The starting design is an antibody Fv modelled against the prophage maintenance system killer protein. All structures and binding outcomes described here are computed predictions, and none comes from an assay.

Target sequence: MEYRYLSSSDLIYVNKRVLEFTGEKQEVIQYPEGLSVIIEQPQMVLFGHELYPSLWLKAAFILQKSTKKHIFTDGNKRTAYVITKLFLKLNGYGLKVSKSQGIALMLSVTTSADSEEMMQKVAVFLEKNSVRSNK

Starting design: VH: QVQLVQSGAEVKKPGASVKVSCKASGYTFLLYYIEWVRQAPRQGLEWMGEIDSDDGYTRLNQKFKDRVTMTRDTSTSTVYMELSSLRSEDTAVYYCARSLFLLKDNYWGQGTLVTVSS VL: DIVMTQTPLSLSVTPGQPASISCRSSQSLRYLKDENLLYWYLHKPGQPPQLLIYEASKRFSGVPDRFSGSGSGTDFTLKISRVEAEDVGVYYCMQGLEDPDTFGGGTKVEIK

Modelled complex:
Amino acid sequence: MEYRYLSSSDLIYVNKRVLEFTGEKQEVIQYPEGLSVIIEQPQMVLFGHELYPSLWLKAAFILQKSTKKHIFTDGNKRTAYVITKLFLKLNGYGLKVSKSQGIALMLSVTTSADSEEMMQKVAVFLEKNSVRSNK
Amino acid sequence: QVQLVQSGAEVKKPGASVKVSCKASGYTFLLYYIEWVRQAPRQGLEWMGEIDSDDGYTRLNQKFKDRVTMTRDTSTSTVYMELSSLRSEDTAVYYCARSLFLLKDNYWGQGTLVTVSS
Amino acid sequence: DIVMTQTPLSLSVTPGQPASISCRSSQSLRYLKDENLLYWYLHKPGQPPQLLIYEASKRFSGVPDRFSGSGSGTDFTLKISRVEAEDVGVYYCMQGLEDPDTFGGGTKVEIK
């Protein structure tokens, strides 16, 4: 199945919109190599197989790395949440969580190690709480 | 540029329903939530709930859960709040407002007065 | 529900003098590290509420620097260093940590 992926302009756009909510000024990107990681690795193929072979692992990678990599000067956690929802939407899924579930997800990602084990847990959570969209 | 325009004032009898609209313009509708807040005479502000403009998922104040319905129409960028089984205590100004996950901003509708009288 | 308690209920202030409003929550509003999901609004007659402060201490875009928020956990304060005529209205604190979002009872600020 072919997936649709985020571009660097998508990430920058979303971060800018998040910052507009907070009224903070733009110094948008402080770690541009991290931006390339978010764009490129979800679609990467090494030695004939996908590095992140499911939609849910790709989404979990985006959430975890966008939260942990400090790509932007501010708004990284909120940007990470929004771009993960956007990625799922591009691929026909809507993340449906309560406020408390969303807070718990972001707290667990923020306070945990940047590990494959945590990424798998996030992928399970995202799959369980996403529904296919008719849009 | 960002604008939320609400439907006009309504007068209802107890037991009826009211449906207030909130039309959004000037921003990407699907990226944001719309929440509803009301103020009854001589009272403070009261949060009623919110709707995700993207998928229509709602989070409702338990106080209103059985009487309030929130919907959206993505083709017209419009959110609706319907309150049923109206009581005199529901007389209030009803506001819609834009928000995002864990974020509030300053884009509000102009308010809609709903008067419930017998 | 998280209960938000504001004091005082009203203030009558000479123009140019400071004002201070307290808000206490029934439980901690700390979300992550030093982030508190506490907001301050000003509600002027005939207008929708205006956001002044988010995350307890951060001024929203366009809010004058005479407004400052402080506090953490359960105890929060809004200060106006020099009250102006345009600051008249009812001030509300609000928590966004748990559903339902809940507001304080309000503090009416008037000019003497």
């Amino acid at each position: 199945m072919e997936y649709r992926y985020l571009s660097s302009s998508d990430l920058i756009y979303v971060n800018k919109r998040v910052l507009e909510f907070t009224g903070e000024k733009q110094e948008v990107i402080q770690y541009p190599e991290g931006l390339s990681v978010i764009i490129e690795q979800p679609q990467m193929v090494l030695f004939g197989h996908e590095l992140y072979p499911s939609l849910w692992l790709k989404a979990a990678f985006i959430l975890q790395k966008s939260t942990k990599k400090h790509i932007f000067t501010d708004g990284n956690k909120r940007t990470a949440y929004v771009i993960t929802k956007l990625f799922l939407k591009l691929n026909g899924y809507g993340l449906k969580v309560s406020k408390s579930q969303g807070i718990a997800l972001m707290l667990s990602v923020t306070t945990s190690a940047d590990s494959e084990e945590m990424m798998q847990k996030v992928a399970v959570f995202l799959e369980k709480n996403s529904v296919r969209s008719n849009k | 540029q960002v604008q939320l325009v609400q439907s006009g004032a309504e007068v209802k009898k107890p037991g009826a329903s009211v449906k207030v609209s909130c039309k959004a313009s000037g921003y990407t509708f699907l990226l944001y939530y719309i929440e509803w807040v009301r103020q009854a005479p001589r009272q403070g502000l009261e949060w009623m709930g919110e709707i995700d403009s993207d998928d229509g998922y709602t989070r409702l104040n338990q106080k209103f859960k059985d009487r309030v319905t929130m919907t959206r129409d993505t083709s017209t960028s419009t959110v609706y709040m319907e309150l049923s089984s109206l009581r005199s205590e529901d007389t209030a100004v009803y506001y819609c407002a834009r928000s995002l996950f864990l974020l509030k901003d300053n884009y509000w509708g102009q308010g809609t007065l709903v008067t419930v009288s017998s | 529900d998280i209960v938000m308690t504001q004091t005082p209920l009203s203030l009558s202030v000479t123009p140019g003098q400071p004002a201070s409003i307290s808000c206490r929550s029934s439980q901690s509003l700390r979300y992550l590290k030093d982030e508190n999901l506490l907001y301050w609004y000003l509600h002027k007659p005939g207008q929708p509420p205006q956001l002044l402060i988010y995350e307890a201490s951060k001024r929203f875009s366009g809010v004058p620097d005479r407004f400052s928020g402080s506090g953490s956990g359960t105890d929060f304060t809004l200060k106006i260093s020099r009250v102006e005529a345009e600051d008249v209205g009812v001030y509300y604190c609000m928590q966004g940590l748990e559903d339902p979002d809940t507001f304080g009872g309000g503090t009416k600020v008037e000019i003497k």

Residues are numbered sequentially along each chain, not by an antibody scheme. Heavy-chain CDR-H3 lies against target helices bearing Phe21, Arg78, Tyr81 and Ile103, while CDR-H2 forms salt bridges with target Lys85 and Lys89. Acidic light-chain residues pair with target Lys77, Arg78 and Lys99.

Each round makes an edit to the reference, the best design so far, which is initially the starting design.

## Round 1: heavy-chain Tyr33

Problem: Heavy-chain Tyr33, in CDR-H1, grazes target Tyr81 and Lys85. How does Tyr33Glu fare?

Solution: It underperforms the reference in silico and is dropped. No reliable binding pose emerges. A possible charge pairing with target Lys85 apparently cannot make up for losing the ring.

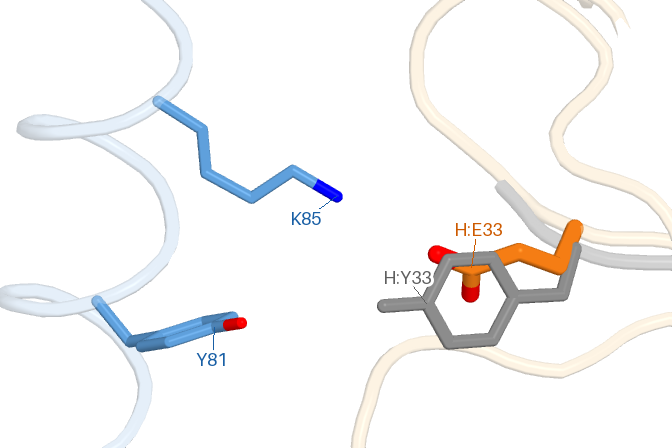
Heavy-chain Tyr33Glu is shown with the old side chain in gray, the new one in orange, and target Tyr81 and Lys85 in blue. Here and below, any dashes link polar atoms that lie close in one sampled model; some don't hold up in repeat predictions, and the text doesn't count them.

## Round 2: heavy-chain Asp105

Problem: In CDR-H3, heavy-chain Asp105 rests against target Phe21. What does Asp105Phe do?

Solution: The variant roughly matches the reference and is not kept. The new ring finds no steady partner. Heavy-chain Tyr32 and Leu100 trade target Phe21 for the Arg17 backbone and Val18, respectively, and heavy-chain Arg98 gains a salt bridge to target Glu20. Gains and losses may cancel.

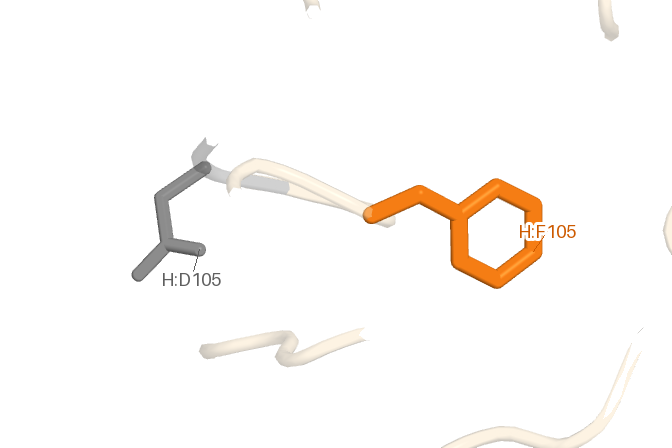
Heavy-chain Asp105Phe is shown with the old binder overlaid on the new pose and no target residue near enough to draw.

## Round 3: light-chain Arg59

Problem: Light-chain Arg59, in CDR-L2, has no consistent contact with the target. Does Arg59Thr matter?

Solution: The prediction is essentially unchanged, so arginine stays. Threonine also fails to engage the target, suggesting that this position lies outside the interface.

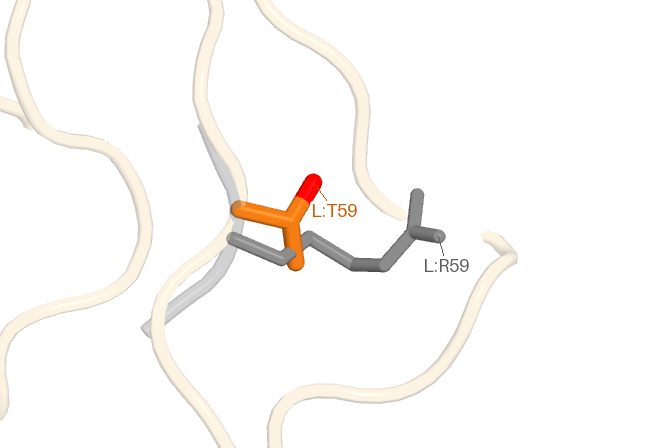
Light-chain Arg59Thr appears with no target residue close enough to include.

## Round 4: heavy-chain Leu102

Problem: Heavy-chain Leu102, in CDR-H3, leans on target Ile103. What follows from Leu102Phe?

Solution: In silico, the edit underperforms by a wide margin and is discarded. The antibody cannot be placed with confidence. Both side chains are hydrophobic, so the size or flat shape of the ring is the likely difficulty.

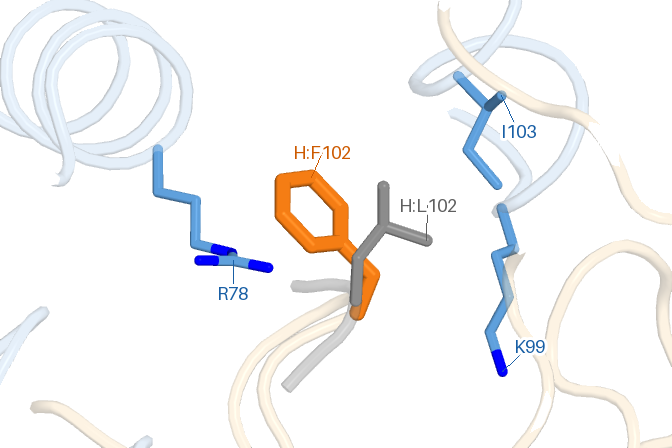
Heavy-chain Leu102Phe is drawn with target Arg78, Lys99 and Ile103.

## Round 5: light-chain Asp99

Problem: Light-chain Asp99, in CDR-L3, lies against target Lys99 and forms a salt bridge with it. How does Asp99Ile compare?

Solution: It falls far below the reference in silico, and aspartate is retained. No dependable complex is predicted. Isoleucine cannot balance the lysine's positive charge, which probably accounts for the loss.

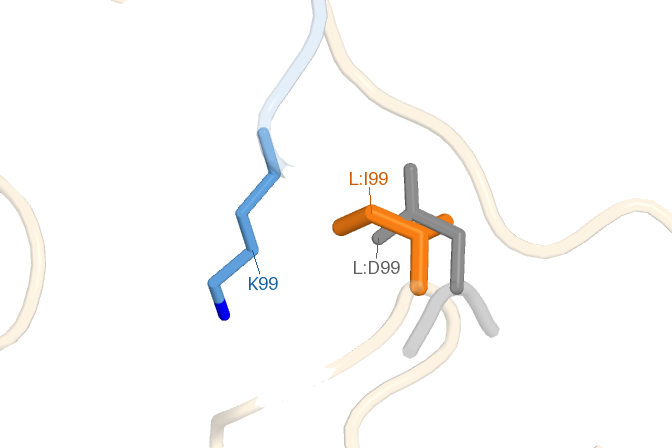
Light-chain Asp99Ile appears beside target Lys99.

## Round 6: heavy-chain Tyr57

Problem: In CDR-H2, heavy-chain Tyr57 contacts target Lys96 and Val97. What happens when Tyr57Phe removes its hydroxyl?

Solution: The two designs come out about level, and the reference stands. Phenylalanine keeps the contact with target Lys96 but not Val97, while heavy-chain Leu31 picks up target Tyr13. The hydroxyl seems dispensable.

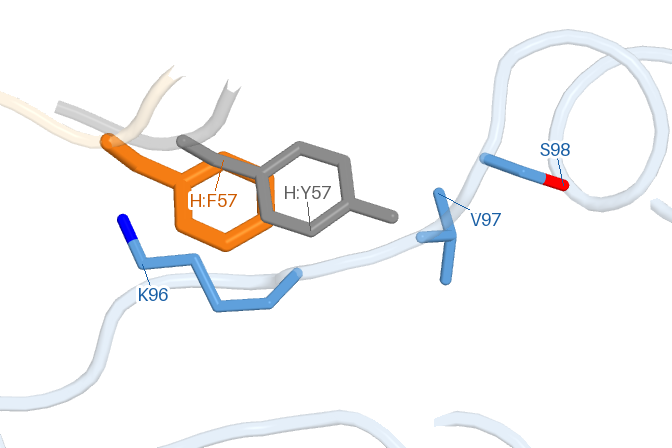
Heavy-chain Tyr57Phe is shown alongside target Lys96, Val97 and Ser98.

## Round 7: heavy-chain Leu103

Problem: Heavy-chain Leu103, in CDR-H3, sits against target Phe21 and Arg78. What is the effect of Leu103Tyr?

Solution: It makes little computed difference and is not adopted. Tyrosine still meets target Arg78 but loses Phe21, and heavy-chain Arg59, Leu100 and Phe101 each give up some contact. The position appears tolerant, although the contacts do not explain why these losses cost so little.

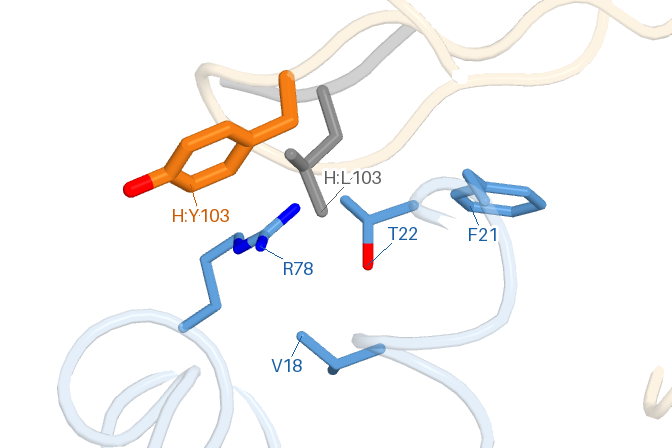
Heavy-chain Leu103Tyr is drawn among target Val18, Phe21, Thr22 and Arg78.

## Round 8: heavy-chain Ser99

Problem: Heavy-chain Ser99, in CDR-H3, only brushes target Phe21. How does Ser99Trp perform?

Solution: Tryptophan underperforms serine in silico and is rejected. The model settles on no trustworthy pose. One plausible reading is that the base of this loop has little room for a larger, less polar side chain.

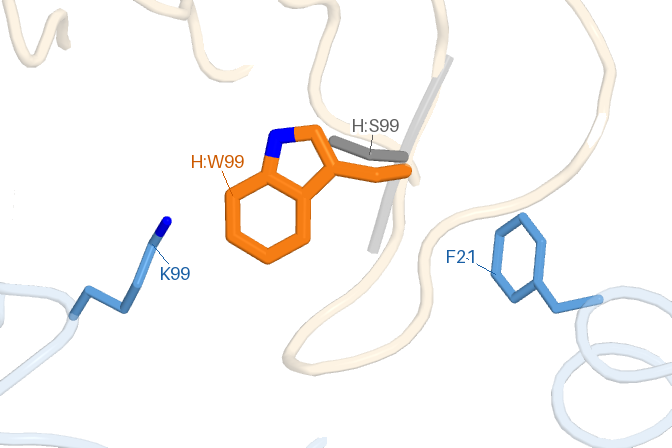
Heavy-chain Ser99Trp appears with target Phe21 and Lys99.

## Round 9: heavy-chain Ser99 again

Problem: Heavy-chain Ser99 still makes its glancing contact with target Phe21. What about Ser99Val?

Solution: This edit also underperforms in silico, so serine remains. The pose is again uncertain. Since even valine is disfavored, the loop may depend on serine's small size or on its hydroxyl.

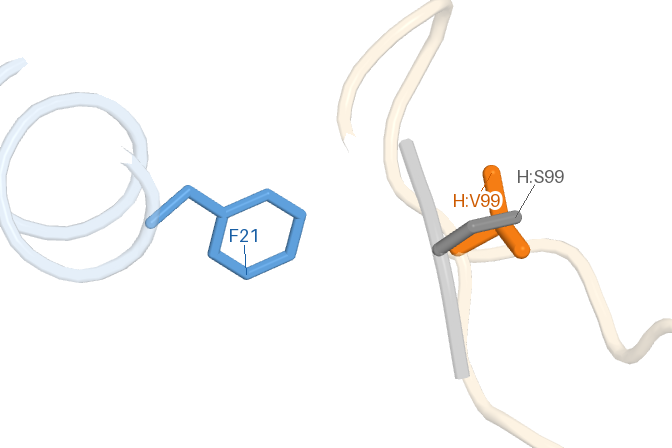
Heavy-chain Ser99Val is shown near target Phe21.

## Round 10: heavy-chain Phe101

Problem: In CDR-H3, heavy-chain Phe101 nestles against target Tyr81, Gly102 and Ile103. Where does Phe101His leave the design?

Solution: The design underperforms severely in silico, and the edit is set aside. No convincing placement is found. Histidine is aromatic but smaller and more polar, so it probably suits this largely nonpolar patch less well.

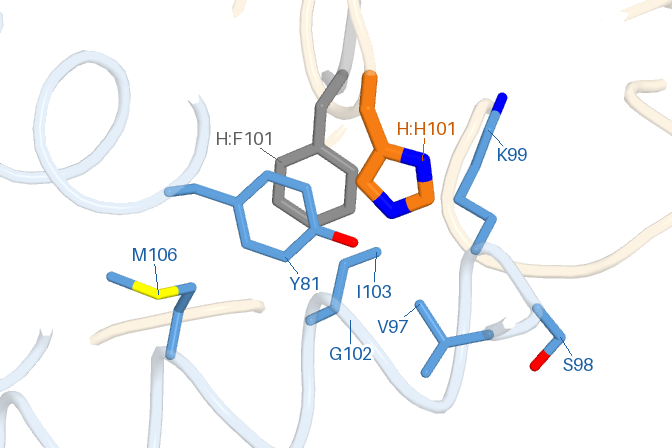
Heavy-chain Phe101His is drawn with target residues including Tyr81, Gly102, Ile103 and Met106.

## Round 11: light-chain Phe60

Problem: Light-chain Phe60, in CDR-L2, presses against target Phe21. What happens when Phe60Tyr adds a hydroxyl?

Solution: The variant outperforms the reference in silico and replaces it. Tyrosine only skims target Glu20 and Phe21, so the contacts do not explain the gain. A more polar ring may suit a partly exposed site.

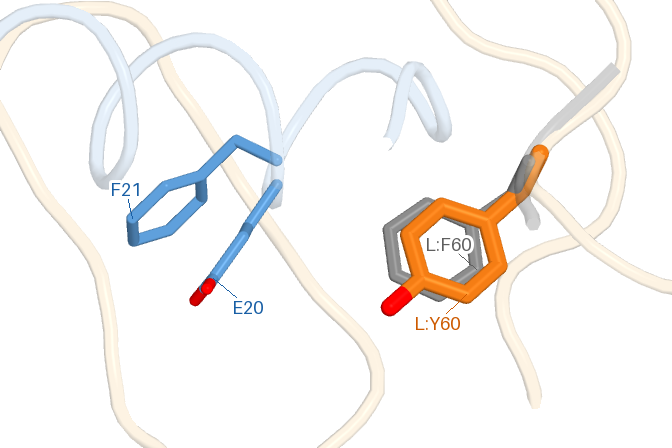
Light-chain Phe60Tyr appears beside target Glu20 and Phe21.

## Round 12: heavy-chain Lys104

Problem: Heavy-chain Lys104, in CDR-H3, makes faint contact with target Phe21. How does Lys104Val fare?

Solution: Against the updated reference, it underperforms in silico and is dropped. Valine touches target Phe21 just as lightly, but heavy-chain Tyr32 loses target Arg17. Target Lys99 also loses its contact with heavy-chain Leu102 and its salt bridge to light-chain Asp99. Heavy-chain Lys104 may therefore help position the surrounding loops.

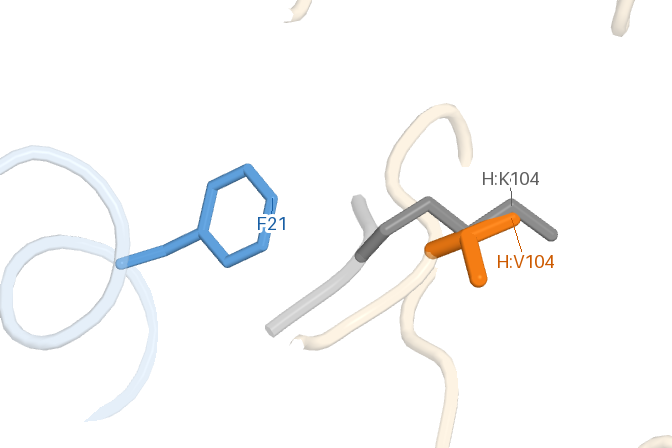
Heavy-chain Lys104Val is shown with target Phe21.

## Round 13: light-chain Ser61

Problem: In CDR-L2, light-chain Ser61 abuts target Gly23. What does Ser61Leu bring?

Solution: The result is a near tie, leaving serine in place. Leucine meets the same glycine, and its extra bulk apparently finds nothing more to cover.

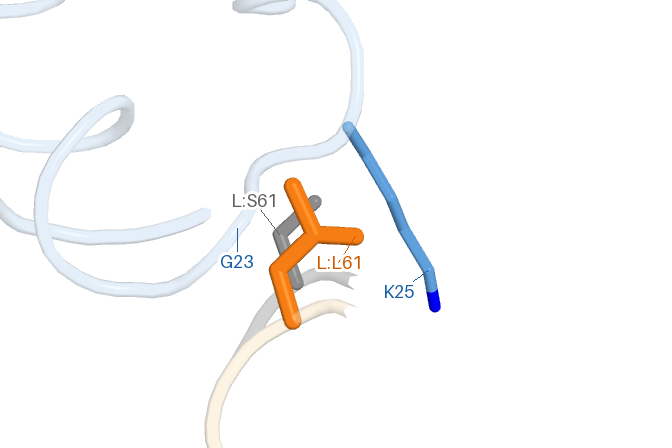
Light-chain Ser61Leu is drawn near target Gly23 and Lys25.

## Round 14: heavy-chain Leu103 again

Problem: In the current reference, heavy-chain Leu103 contacts target Val18, Phe21 and Arg78. How does Leu103Ser compare?

Solution: Serine outperforms leucine in silico, and the edit joins the reference. It keeps contact with target Phe21 and hydrogen-bonds to Arg78, though it no longer reaches Val18, and heavy-chain Phe101 loses target Ile103. A short side chain may place its hydroxyl well for the arginine, whereas the longer tyrosine tried earlier makes no such bond.

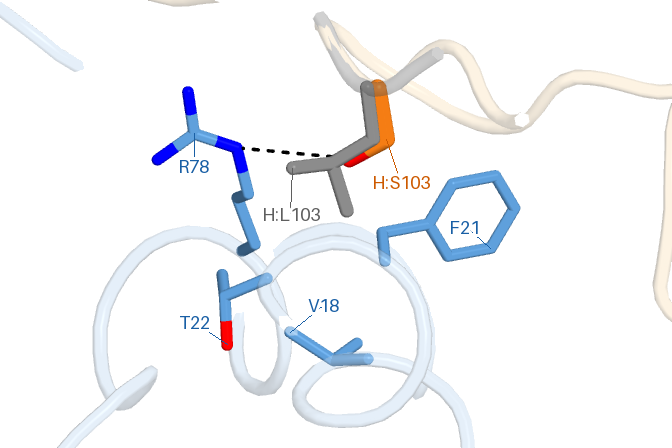
Heavy-chain Leu103Ser appears among target Val18, Phe21, Thr22 and Arg78.

## Round 15: heavy-chain Asp55

Problem: Heavy-chain Asp55, in CDR-H2, makes only marginal contact with target Lys89, Gly94 and Asn134. What is the effect of Asp55Glu?

Solution: In silico, the edit outperforms the reference and is carried forward. Glutamate forms a salt bridge with target Lys89, rests against Gly94 and hydrogen-bonds to Ser133. Heavy-chain Tyr57 also gains contact with target Gly94. The extra methylene probably brings the same charge within reach of these partners.

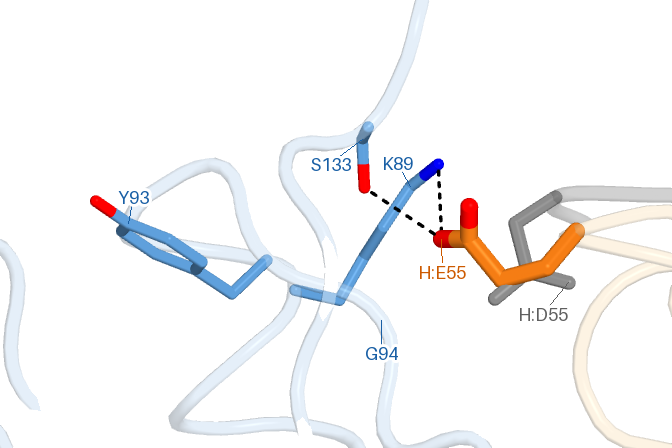
Heavy-chain Asp55Glu is shown with target Lys89, Tyr93, Gly94 and Ser133.

## The resulting design

The best design combines light-chain Phe60Tyr with heavy-chain Leu103Ser and Asp55Glu. It far outperforms the starting design in silico, and its interface is predicted with confidence. In this complex, light-chain Tyr60 lies against target Phe21, Thr22 and Gly23.

Final design: VH: QVQLVQSGAEVKKPGASVKVSCKASGYTFLLYYIEWVRQAPRQGLEWMGEIDSDEGYTRLNQKFKDRVTMTRDTSTSTVYMELSSLRSEDTAVYYCARSLFLSKDNYWGQGTLVTVSS VL: DIVMTQTPLSLSVTPGQPASISCRSSQSLRYLKDENLLYWYLHKPGQPPQLLIYEASKRYSGVPDRFSGSGSGTDFTLKISRVEAEDVGVYYCMQGLEDPDTFGGGTKVEIK

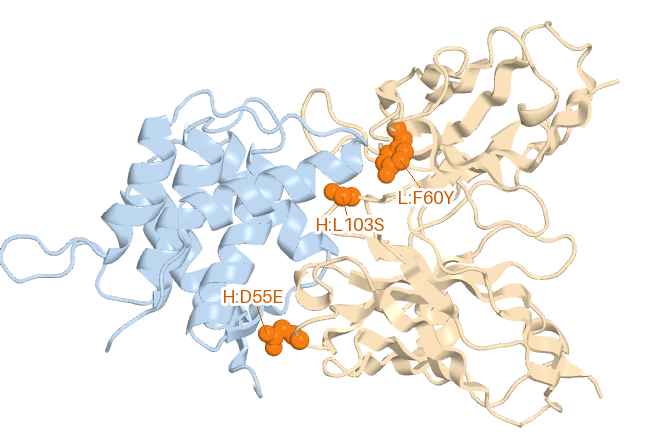
The whole final complex is shown with the target in pale blue, the binder in pale orange and the side chains that differ from the start as orange spheres.

## What this target wants

The predictions favor a hydrophobic CDR-H3 surrounded by acidic side chains. Heavy-chain Leu100 covers target Phe21 and Val82, heavy-chain Phe101 meets target Tyr81, Gly102 and Met106, and heavy-chain Leu102 meets target Ile103. Shape and polarity both seem to matter here, with phenylalanine strongly preferred to histidine at heavy-chain 101 and leucine to phenylalanine at 102.

The target's basic residues find acidic partners: Lys77 pairs with light-chain Glu35, Arg78 with light-chain Glu55, Lys99 with light-chain Asp99 and Asp101, Lys85 with heavy-chain Asp52, and Lys89 with heavy-chain Asp54 and Glu55. Among these, only light-chain 99 and heavy-chain 55 are probed directly, and they favor keeping the charge and extending its reach, respectively. The predictions also favor serine at heavy-chain 103, facing target Arg78, and tyrosine at light-chain 60.

They argue against replacing light-chain Asp99 with a hydrophobic residue, putting a larger nonpolar residue at heavy-chain Ser99, or exchanging heavy-chain Tyr33 for glutamate or Lys104 for valine, so light contact does not mean a position is free to change. Added hydrophobic bulk at heavy-chain 105 or light-chain 61 brings no predicted benefit.